Engineer: The target is a DUF1488 domain-containing protein from Burkholderiaceae, with this sequence: MTSKLSIHAAISADRASVSFVAFSREQAIQCNITRKALEQYFWAPVGASDERLLKALSDGYERISARVHRKFLAHPSTSIYLDVIDFSS

The starting design is a nanobody: EVQLVESGGGVVQPGGSLRLSCAASGFTFSRYYMEWVRQAPGKGPEWVSSIVGNVDLKVYADSVKGRFTISRDNSKNTLYLQMNSLRPEDTALYYCARGKLGFGIIRYLDYDYSSQGTLVTVSS

The two are predicted to dock like this:
Amino acid sequence: MTSKLSIHAAISADRASVSFVAFSREQAIQCNITRKALEQYFWAPVGASDERLLKALSDGYERISARVHRKFLAHPSTSIYLDVIDFSS
Amino acid sequence: EVQLVESGGGVVQPGGSLRLSCAASGFTFSRYYMEWVRQAPGKGPEWVSSIVGNVDLKVYADSVKGRFTISRDNSKNTLYLQMNSLRPEDTALYYCARGKLGFGIIRYLDYDYSSQGTLVTVSS
């Protein structure tokens, strides 16, 4: 899977998660994804640098975007949290 | 036809201010997030700022945060960039761009249409 664009994102102060913003029509949705999810399901090595975490997020755009969308449709909210459970089949 | 026409560029001294405008037509403006992008001479495009259609979310590049303000007036189909405390490194061609419709995650330089650009020169 190839991503050509980087996601607008910030790493949390404790470095355990990454925040980014999704939108649905006119609504902004504050999103977070755990470091563990990125390391387990998105090409980030365990203990990855901030740069590698952000790259993993952007490279995973399609899967992450789809998961955020699915959770939003099931339970509309201005805040969505993604962890390893959200990517286990 | 999608059209984005910007204006407001010019020459200003360091510390000065300019306000850029971008008039949009040919699409439902309020449903798209919009971006400002700049390109300094000899450099690649640099994302400056984005704004979501309901104007509740504005994001900025670190290099302009606190100095630039993005805004939009959906009733006038117009996007704005207020640039304060301008520095020589802000010298660039500035253009506006239309982001994605529907659902998505905000990404740098994620647009399908852009304006021609207006030159901003900051020099003594």
């Amino acid at each position: 899977m190839t991503s050509k664009l980087s996601i607008h994102a910030a790493i949390s102060a404790d470095r355990a998660s990454v925040s980014f913003v999704a939108f649905s029509r006119e609504q902004a949705i504050q999103c977070n994804i755990t470091r563990k999810a990125l390391e387990q399901y998105f090409w980030a090595p365990v203990g990855a640098s901030d740069e590698r975490l952000l790259k993993a997020l952007s490279d995973g755009y399609e899967r992450i975007s789809a998961r955020v969308h699915r959770k939003f449709l099931a339970h509309p909210s201005t805040s969505i949290y993604l962890d390893v459970i959200d990517f286990s089949s | 036809e999608v059209q984005l026409v910007e204006s407001g560029g010019g020459v200003v001294q360091p510390g000065g201010s300019l306000r850029l405008s971008c008039a949009a037509s040919g699409f439902t403006f309020s449903r798209y997030y919009m971006e400002w992008v700049r390109q300094a001479p000899g450099k690649g495009p640099e994302w400056v700022s984005s704004i979501v259609g309901n104007v509740d979310l504005k994001v900025y590049a670190d290099s302009v945060k606190g100095r630039f303000t993005i805004s939009r007036d959906n009733s006038k189909n117009t996007l704005y960039l207020q640039m304060n405390s301008l520095r020589p490194e802000d010298t660039a061609l500035y253009y506006c761009a239309r982001g994605k419709l529907g659902f998505g995650i905000i990404r740098y330089l994620d647009y399908d249409y852009s304006s021609q650009g207006t030159l901003v020169t900051v020099s003594s």

How does it sit on the target?

Analyst: Every structure and effect on binding here is computed, not measured. Numbering runs sequentially along each chain, with no antibody scheme.

The binder's CDR3 loop pairs with the target through backbone hydrogen bonds: Gly102 to target Arg25, Gly104 to Phe23, Ile106 to His8 and Val21, and Tyr108 to Ser6. Between them, the side chains of binder Phe103, Ile105 and Arg107 reach a target helix. Outside CDR3, binder Tyr33 rests on target Phe23, Trp47 and Val59 on His8, and Leu57 on Val21 and Ala28, while binder Asn54 hydrogen-bonds to the backbone of target Glu26.

Engineer: Call the best design at each point the parent sequence. What does Y108P do to it?

Analyst: Y108P is predicted to be very harmful. Binder Tyr108 lies along target Ser6, Ile7 and His8, and with proline no reliable binding mode emerges. Proline has no amide hydrogen and restricts the backbone, which may disrupt the pairing with Ser6.

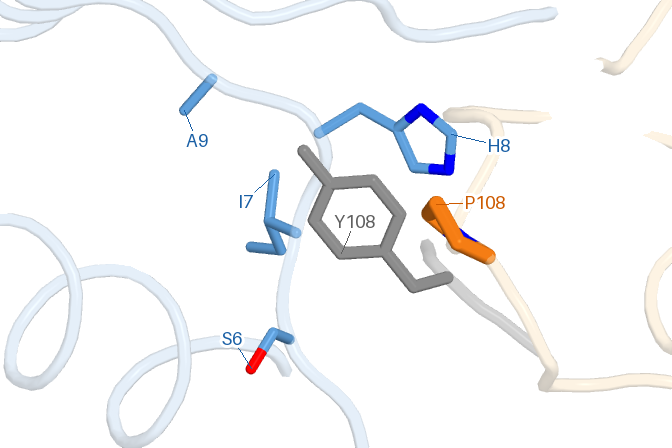
Y108P laid onto the parent's pose, with the old side chain gray, the new one orange, and target Ser6, Ile7, His8 and Ala9 blue. The close-ups each come from a single predicted structure, whose polar contacts are dashed; the discussion ignores those that don't recur across predictions.

Engineer: What about Y33W?

Analyst: It is predicted to be strongly harmful. Binder Tyr33 meets target Phe23, but the tryptophan variant cannot be placed with confidence. The larger ring may not fit there.

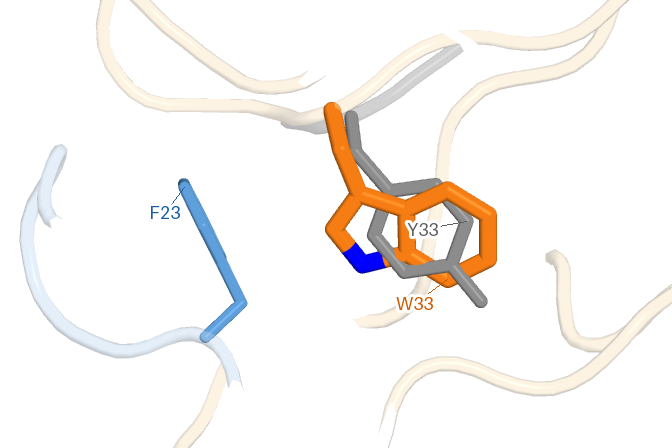
Y33W beside target Phe23.

Engineer: How does R107Y fare?

Analyst: The prediction is that it is very harmful. Binder Arg107 fits against target Leu5, Ser6, Ile7 and Tyr61, whereas tyrosine leaves the docking uncertain. A rigid ring perhaps cannot follow arginine's path between loop and helix.

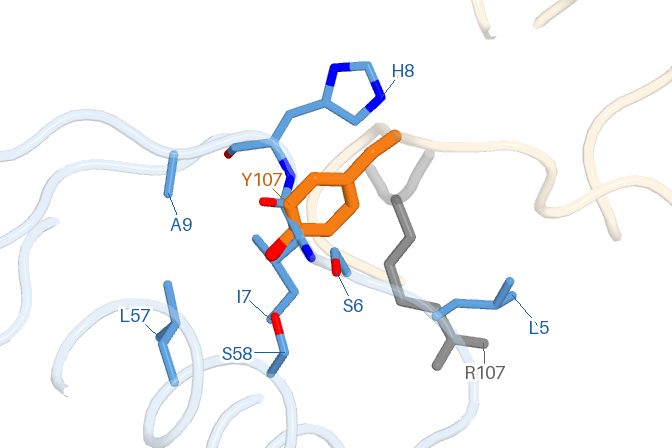
R107Y laid onto the parent's pose, near target Leu5 to Ala9, Leu57 and Ser58.

Engineer: And L109I?

Analyst: This substitution is predicted to be severely harmful. Binder Leu109 only grazes target Leu5, yet its isomer yields no dependable complex. The contacts don't explain it.

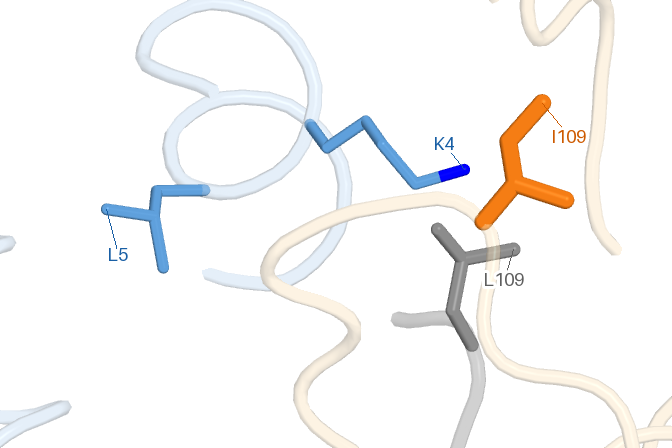
L109I with target Lys4 and Leu5.

Engineer: What does L109V do at that position?

Analyst: Valine is also predicted to be very harmful, and the binder's placement is again unresolved. Isoleucine and valine both branch next to the backbone, so the cause could lie in loop shape more than in the faint contact with target Leu5.

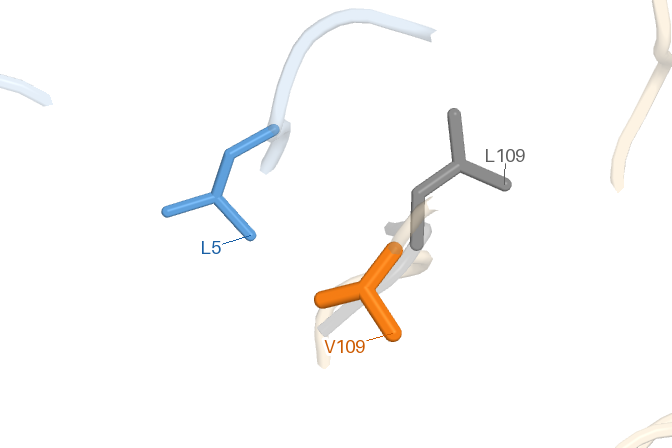
L109V near target Leu5.

Engineer: What happens with I105L?

Analyst: A large harmful effect is predicted. Binder Ile105 nestles among target Ile7, Phe20, Tyr61, Ile64 and Ser65, a mostly hydrophobic pocket between strand and helix. Leucine is similarly greasy but gives no trustworthy pose, suggesting that shape matters.

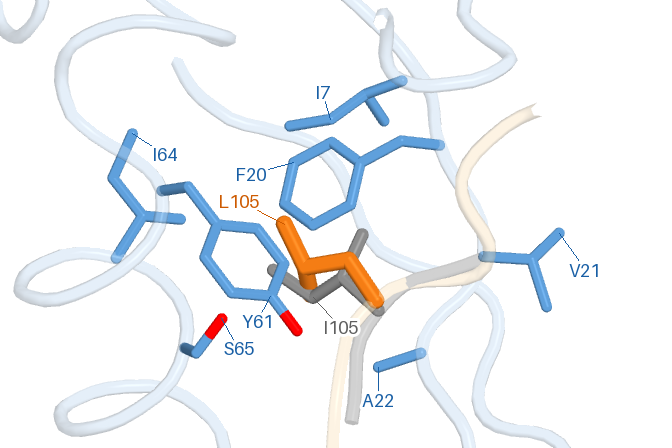
I105L among target Ile7, Phe20, Tyr61, Ile64 and Ser65.

Engineer: How about R107F?

Analyst: R107F is predicted to be highly harmful. No clear arrangement replaces the arginine's packing from target Leu5 to Tyr61. With or without a hydroxyl, a ring seems a poor stand-in for a flexible, charged side chain.

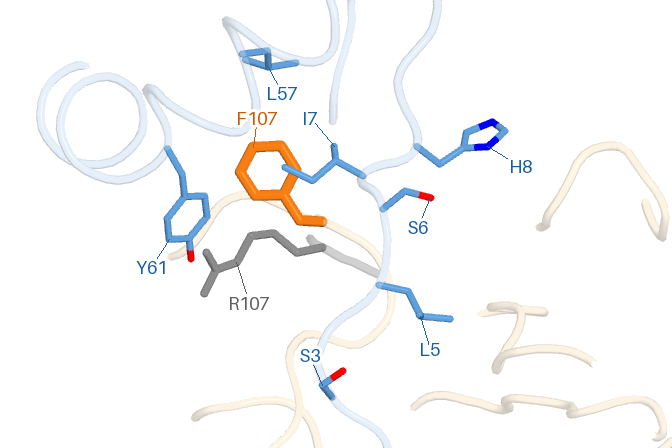
R107F with target Leu5, Ser6, Ile7 and Tyr61.

Engineer: What does the K100I trial show?

Analyst: It is predicted to be very harmful. Binder Lys100 has only a glancing contact with target Phe23, so the contacts don't account for the isoleucine variant's uncertain placement.

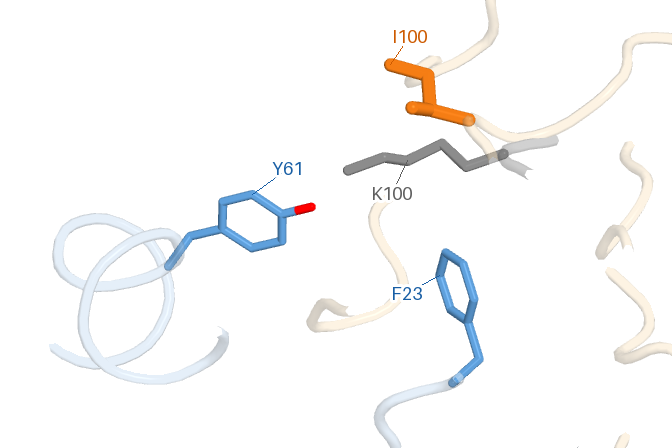
K100I near target Phe23 and Tyr61.

Engineer: And F103H?

Analyst: Histidine there is predicted to be strongly harmful. Binder Phe103 leans on target Ser24 and on Val68 and His69 of the helix, while the variant finds no convincing fit. A smaller, more polar ring probably covers that patch less well.

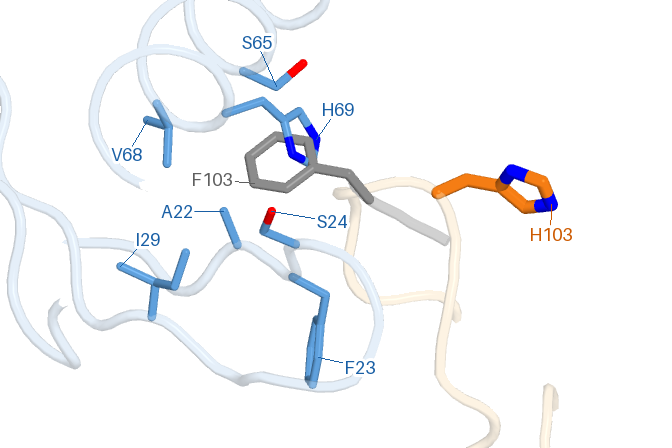
F103H with target Phe23, Ser24, Val68 and His69.

Engineer: What comes of I105F?

Analyst: It is predicted to be severely harmful. The isoleucine's fit beside target Phe20 and Tyr61 gives way to an unreliable model. Phenylalanine is bulkier and flat, which again points to a pocket selective for shape.

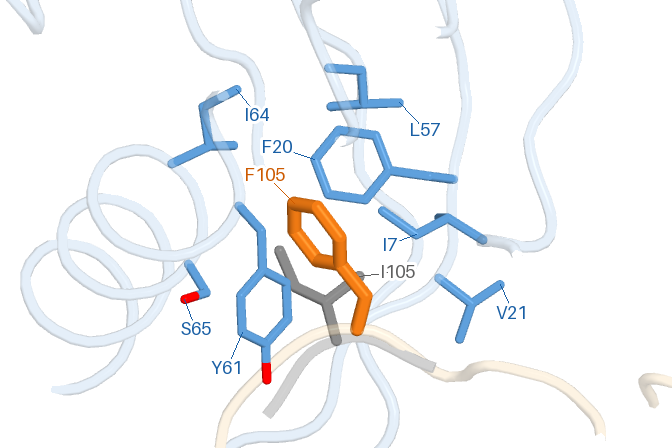
I105F among target Ile7, Phe20, Tyr61 and Ile64.

Engineer: How does I106Y compare with the parent sequence?

Analyst: I106Y is predicted to be very harmful. Binder Ile106 lies across target Val21 and Phe23, and with tyrosine the complex is poorly defined. The extra bulk may disturb the backbone bonds to target His8 and Val21.

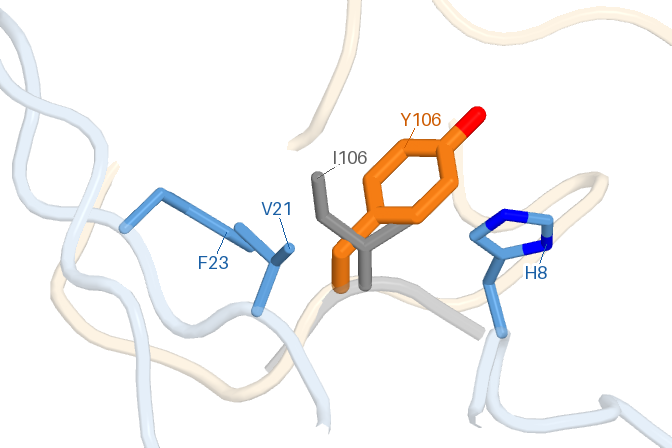
I106Y beside target His8, Val21 and Phe23.

Engineer: What about L101R?

Analyst: L101R is predicted to be helpful, and it enters the parent sequence. Binder Leu101 hardly reaches target Phe23, and arginine makes no lasting contact, though binder Val52 now meets Phe23. A charged residue may suit a probably exposed position, but no direct contact explains the gain.

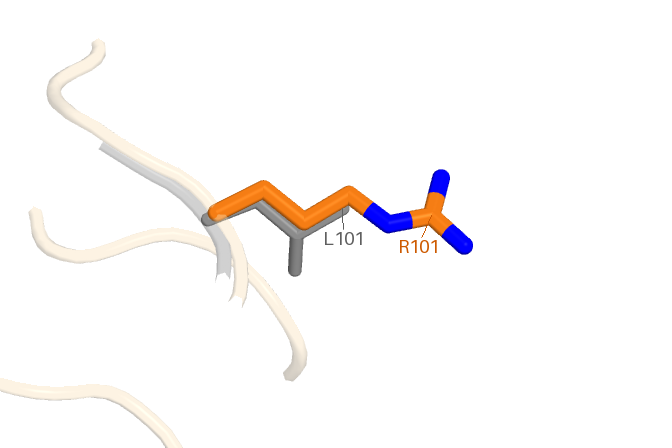
L101R, with no target residue close enough to be drawn.

Engineer: And K58P?

Analyst: The prediction is a helpful one, so K58P is carried forward with L101R. Neither lysine nor proline holds a contact with the target. Elsewhere, binder Ser30 gains a hydrogen bond to target Glu26, binder Asn54 pairs backbone to backbone with Glu26, and binder Val52 meets target Ala28, while binder Phe103 leaves target Ala22. Proline may hold the CDR2 region in a shape that suits this edge of the target.

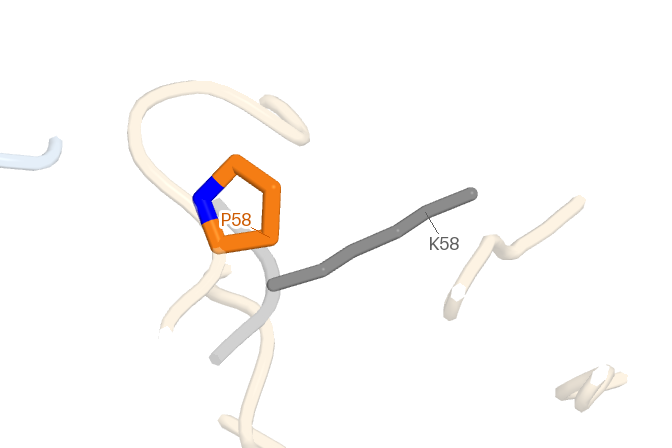
K58P, with no target residue near enough to show.

Engineer: What does Y108Q do?

Analyst: It is predicted to be helpful and joins the parent sequence. By now binder Tyr108 rests against target Ser6 and His8 and hydrogen-bonds to His8. Glutamine gives those up and keeps only the backbone bond to Ser6. Together with the proline result, this suggests that the backbone matters more here than the ring.

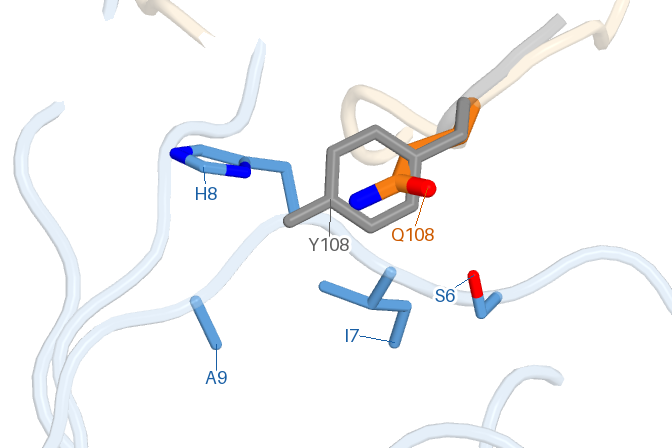
Y108Q alongside target Ser6, Ile7, His8 and Ala9.

Engineer: How does I105G fare?

Analyst: Glycine is predicted to be highly harmful. It removes the side chain that fills the pocket around target Ile7, Phe20 and Ile64, and no credible pose remains. Like leucine and phenylalanine, it apparently cannot reproduce isoleucine's fit.

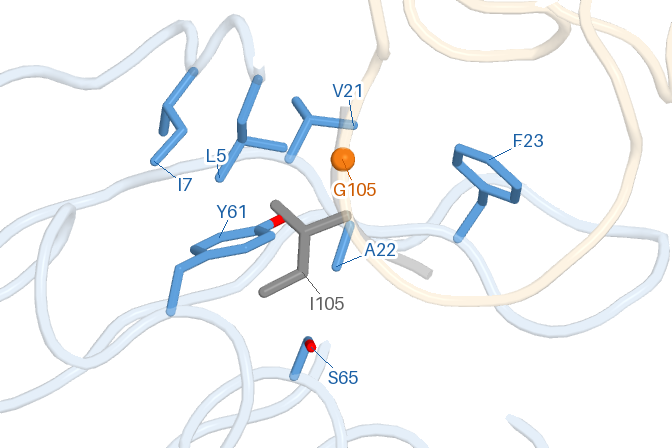
I105G with target Ile7, Val21, Tyr61 and Ser65.

Engineer: What happens with L57Y?

Analyst: A strongly harmful effect is predicted. Binder Leu57 spans target Val21, Ala28, Ile29 and Gln30. Tyrosine retains only Ala28 and Gln30, although binder Val52 picks up target Phe23. Leucine's forked tip seems better at bridging these strands.

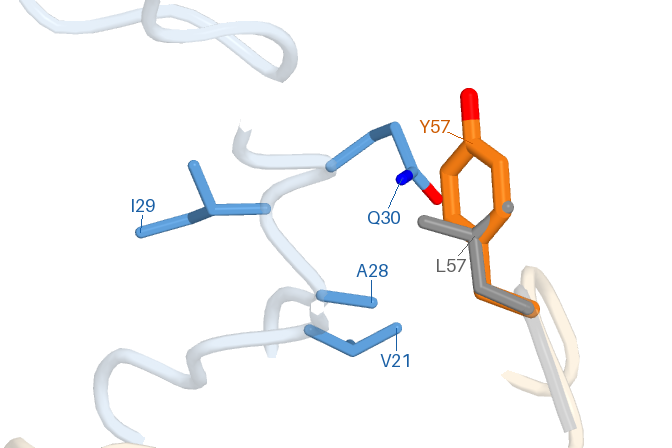
L57Y against target Val21, Ala28, Ile29 and Gln30.

Engineer: And G104K?

Analyst: G104K is predicted to be very harmful. The backbone bond to target Phe23 survives, and binder Val52 and Ile106 gain packing with target Phe23 and His8, respectively. However, binder Asn54 loses its backbone bond to target Glu26 and its packing against Glu26 and Gln27. Making room for a side chain may shift the binder away from that loop.

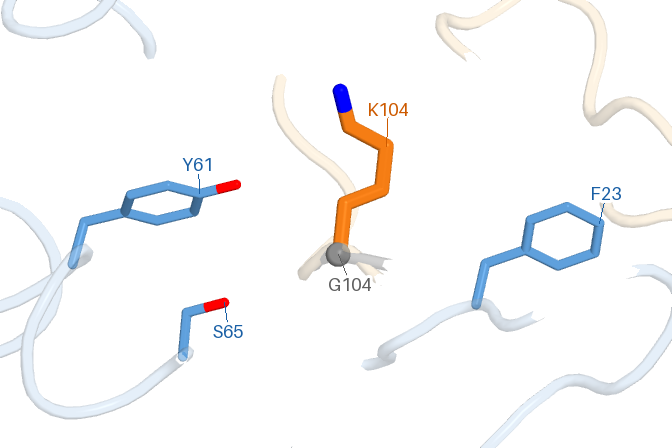
G104K near target Phe23, Tyr61 and Ser65.

Engineer: What does I106Y do in the present parent sequence?

Analyst: It is again predicted to be severely harmful. Tyrosine keeps the backbone bond to target Val21 and touches His8, but loses the backbone bond to His8 and the packing across Val21 and Phe23. Binder Asn54 and Leu57 lose some packing too, and binder Arg101 nears the like-charged target Arg25. New contacts from binder Val52 and Phe103 apparently cannot offset this.

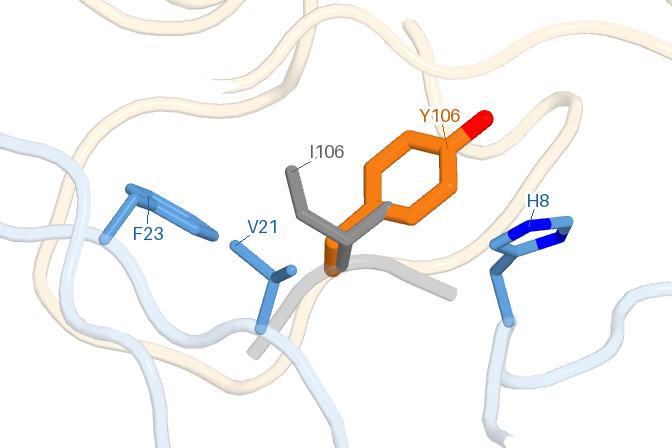
I106Y with target His8, Val21 and Phe23.

Engineer: How about V52I?

Analyst: The substitution is predicted to be very harmful. Valine and isoleucine both rest on target Ala28, so the contacts offer no explanation, though the added carbon might crowd the site.

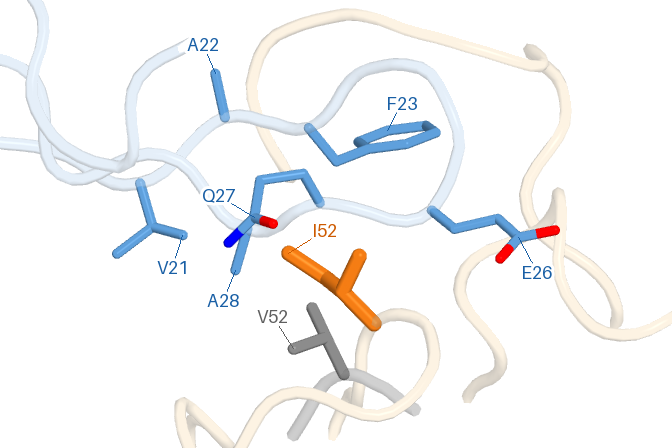
V52I near target Val21, Phe23, Glu26 and Ala28.

Engineer: Which design is best overall?

Analyst: K58P/L101R/Y108Q, which is predicted to be far better than the start and has a confidently modelled interface. Its sequence is: EVQLVESGGGVVQPGGSLRLSCAASGFTFSRYYMEWVRQAPGKGPEWVSSIVGNVDLPVYADSVKGRFTISRDNSKNTLYLQMNSLRPEDTALYYCARGKRGFGIIRQLDYDYSSQGTLVTVSS

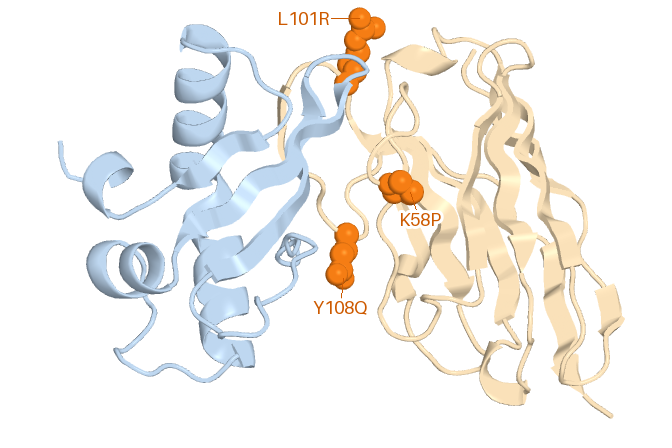
The whole final complex, with the target pale blue, the binder pale orange and the K58P/L101R/Y108Q side chains as orange spheres.

Engineer: What does this target want from a binder?

Analyst: The predictions favor a CDR3 whose backbone pairs with the target at binder positions 102, 104, 106 and 108, with closely fitted side chains along it. That means phenylalanine at 103 against the helix, glycine at 104, isoleucine at 105 in the hydrophobic pocket, isoleucine at 106 across the strand, and arginine at 107. Binder Tyr33, Val52 and Leu57 cover the target's strands, and Asn54 holds the loop at target Glu26.

The favored substitutions lie where the side chain makes no steady contact: proline at binder 58, arginine at 101 and glutamine at 108. The predictions argue against adding bulk at binder 33, 52, 57, 104 or 106, reshaping 105, or placing histidine at 103, aromatics at 107 or proline at 108. Light contact does not make a position free to change, since branching next to the backbone is strongly disfavored at binder 100 and 109.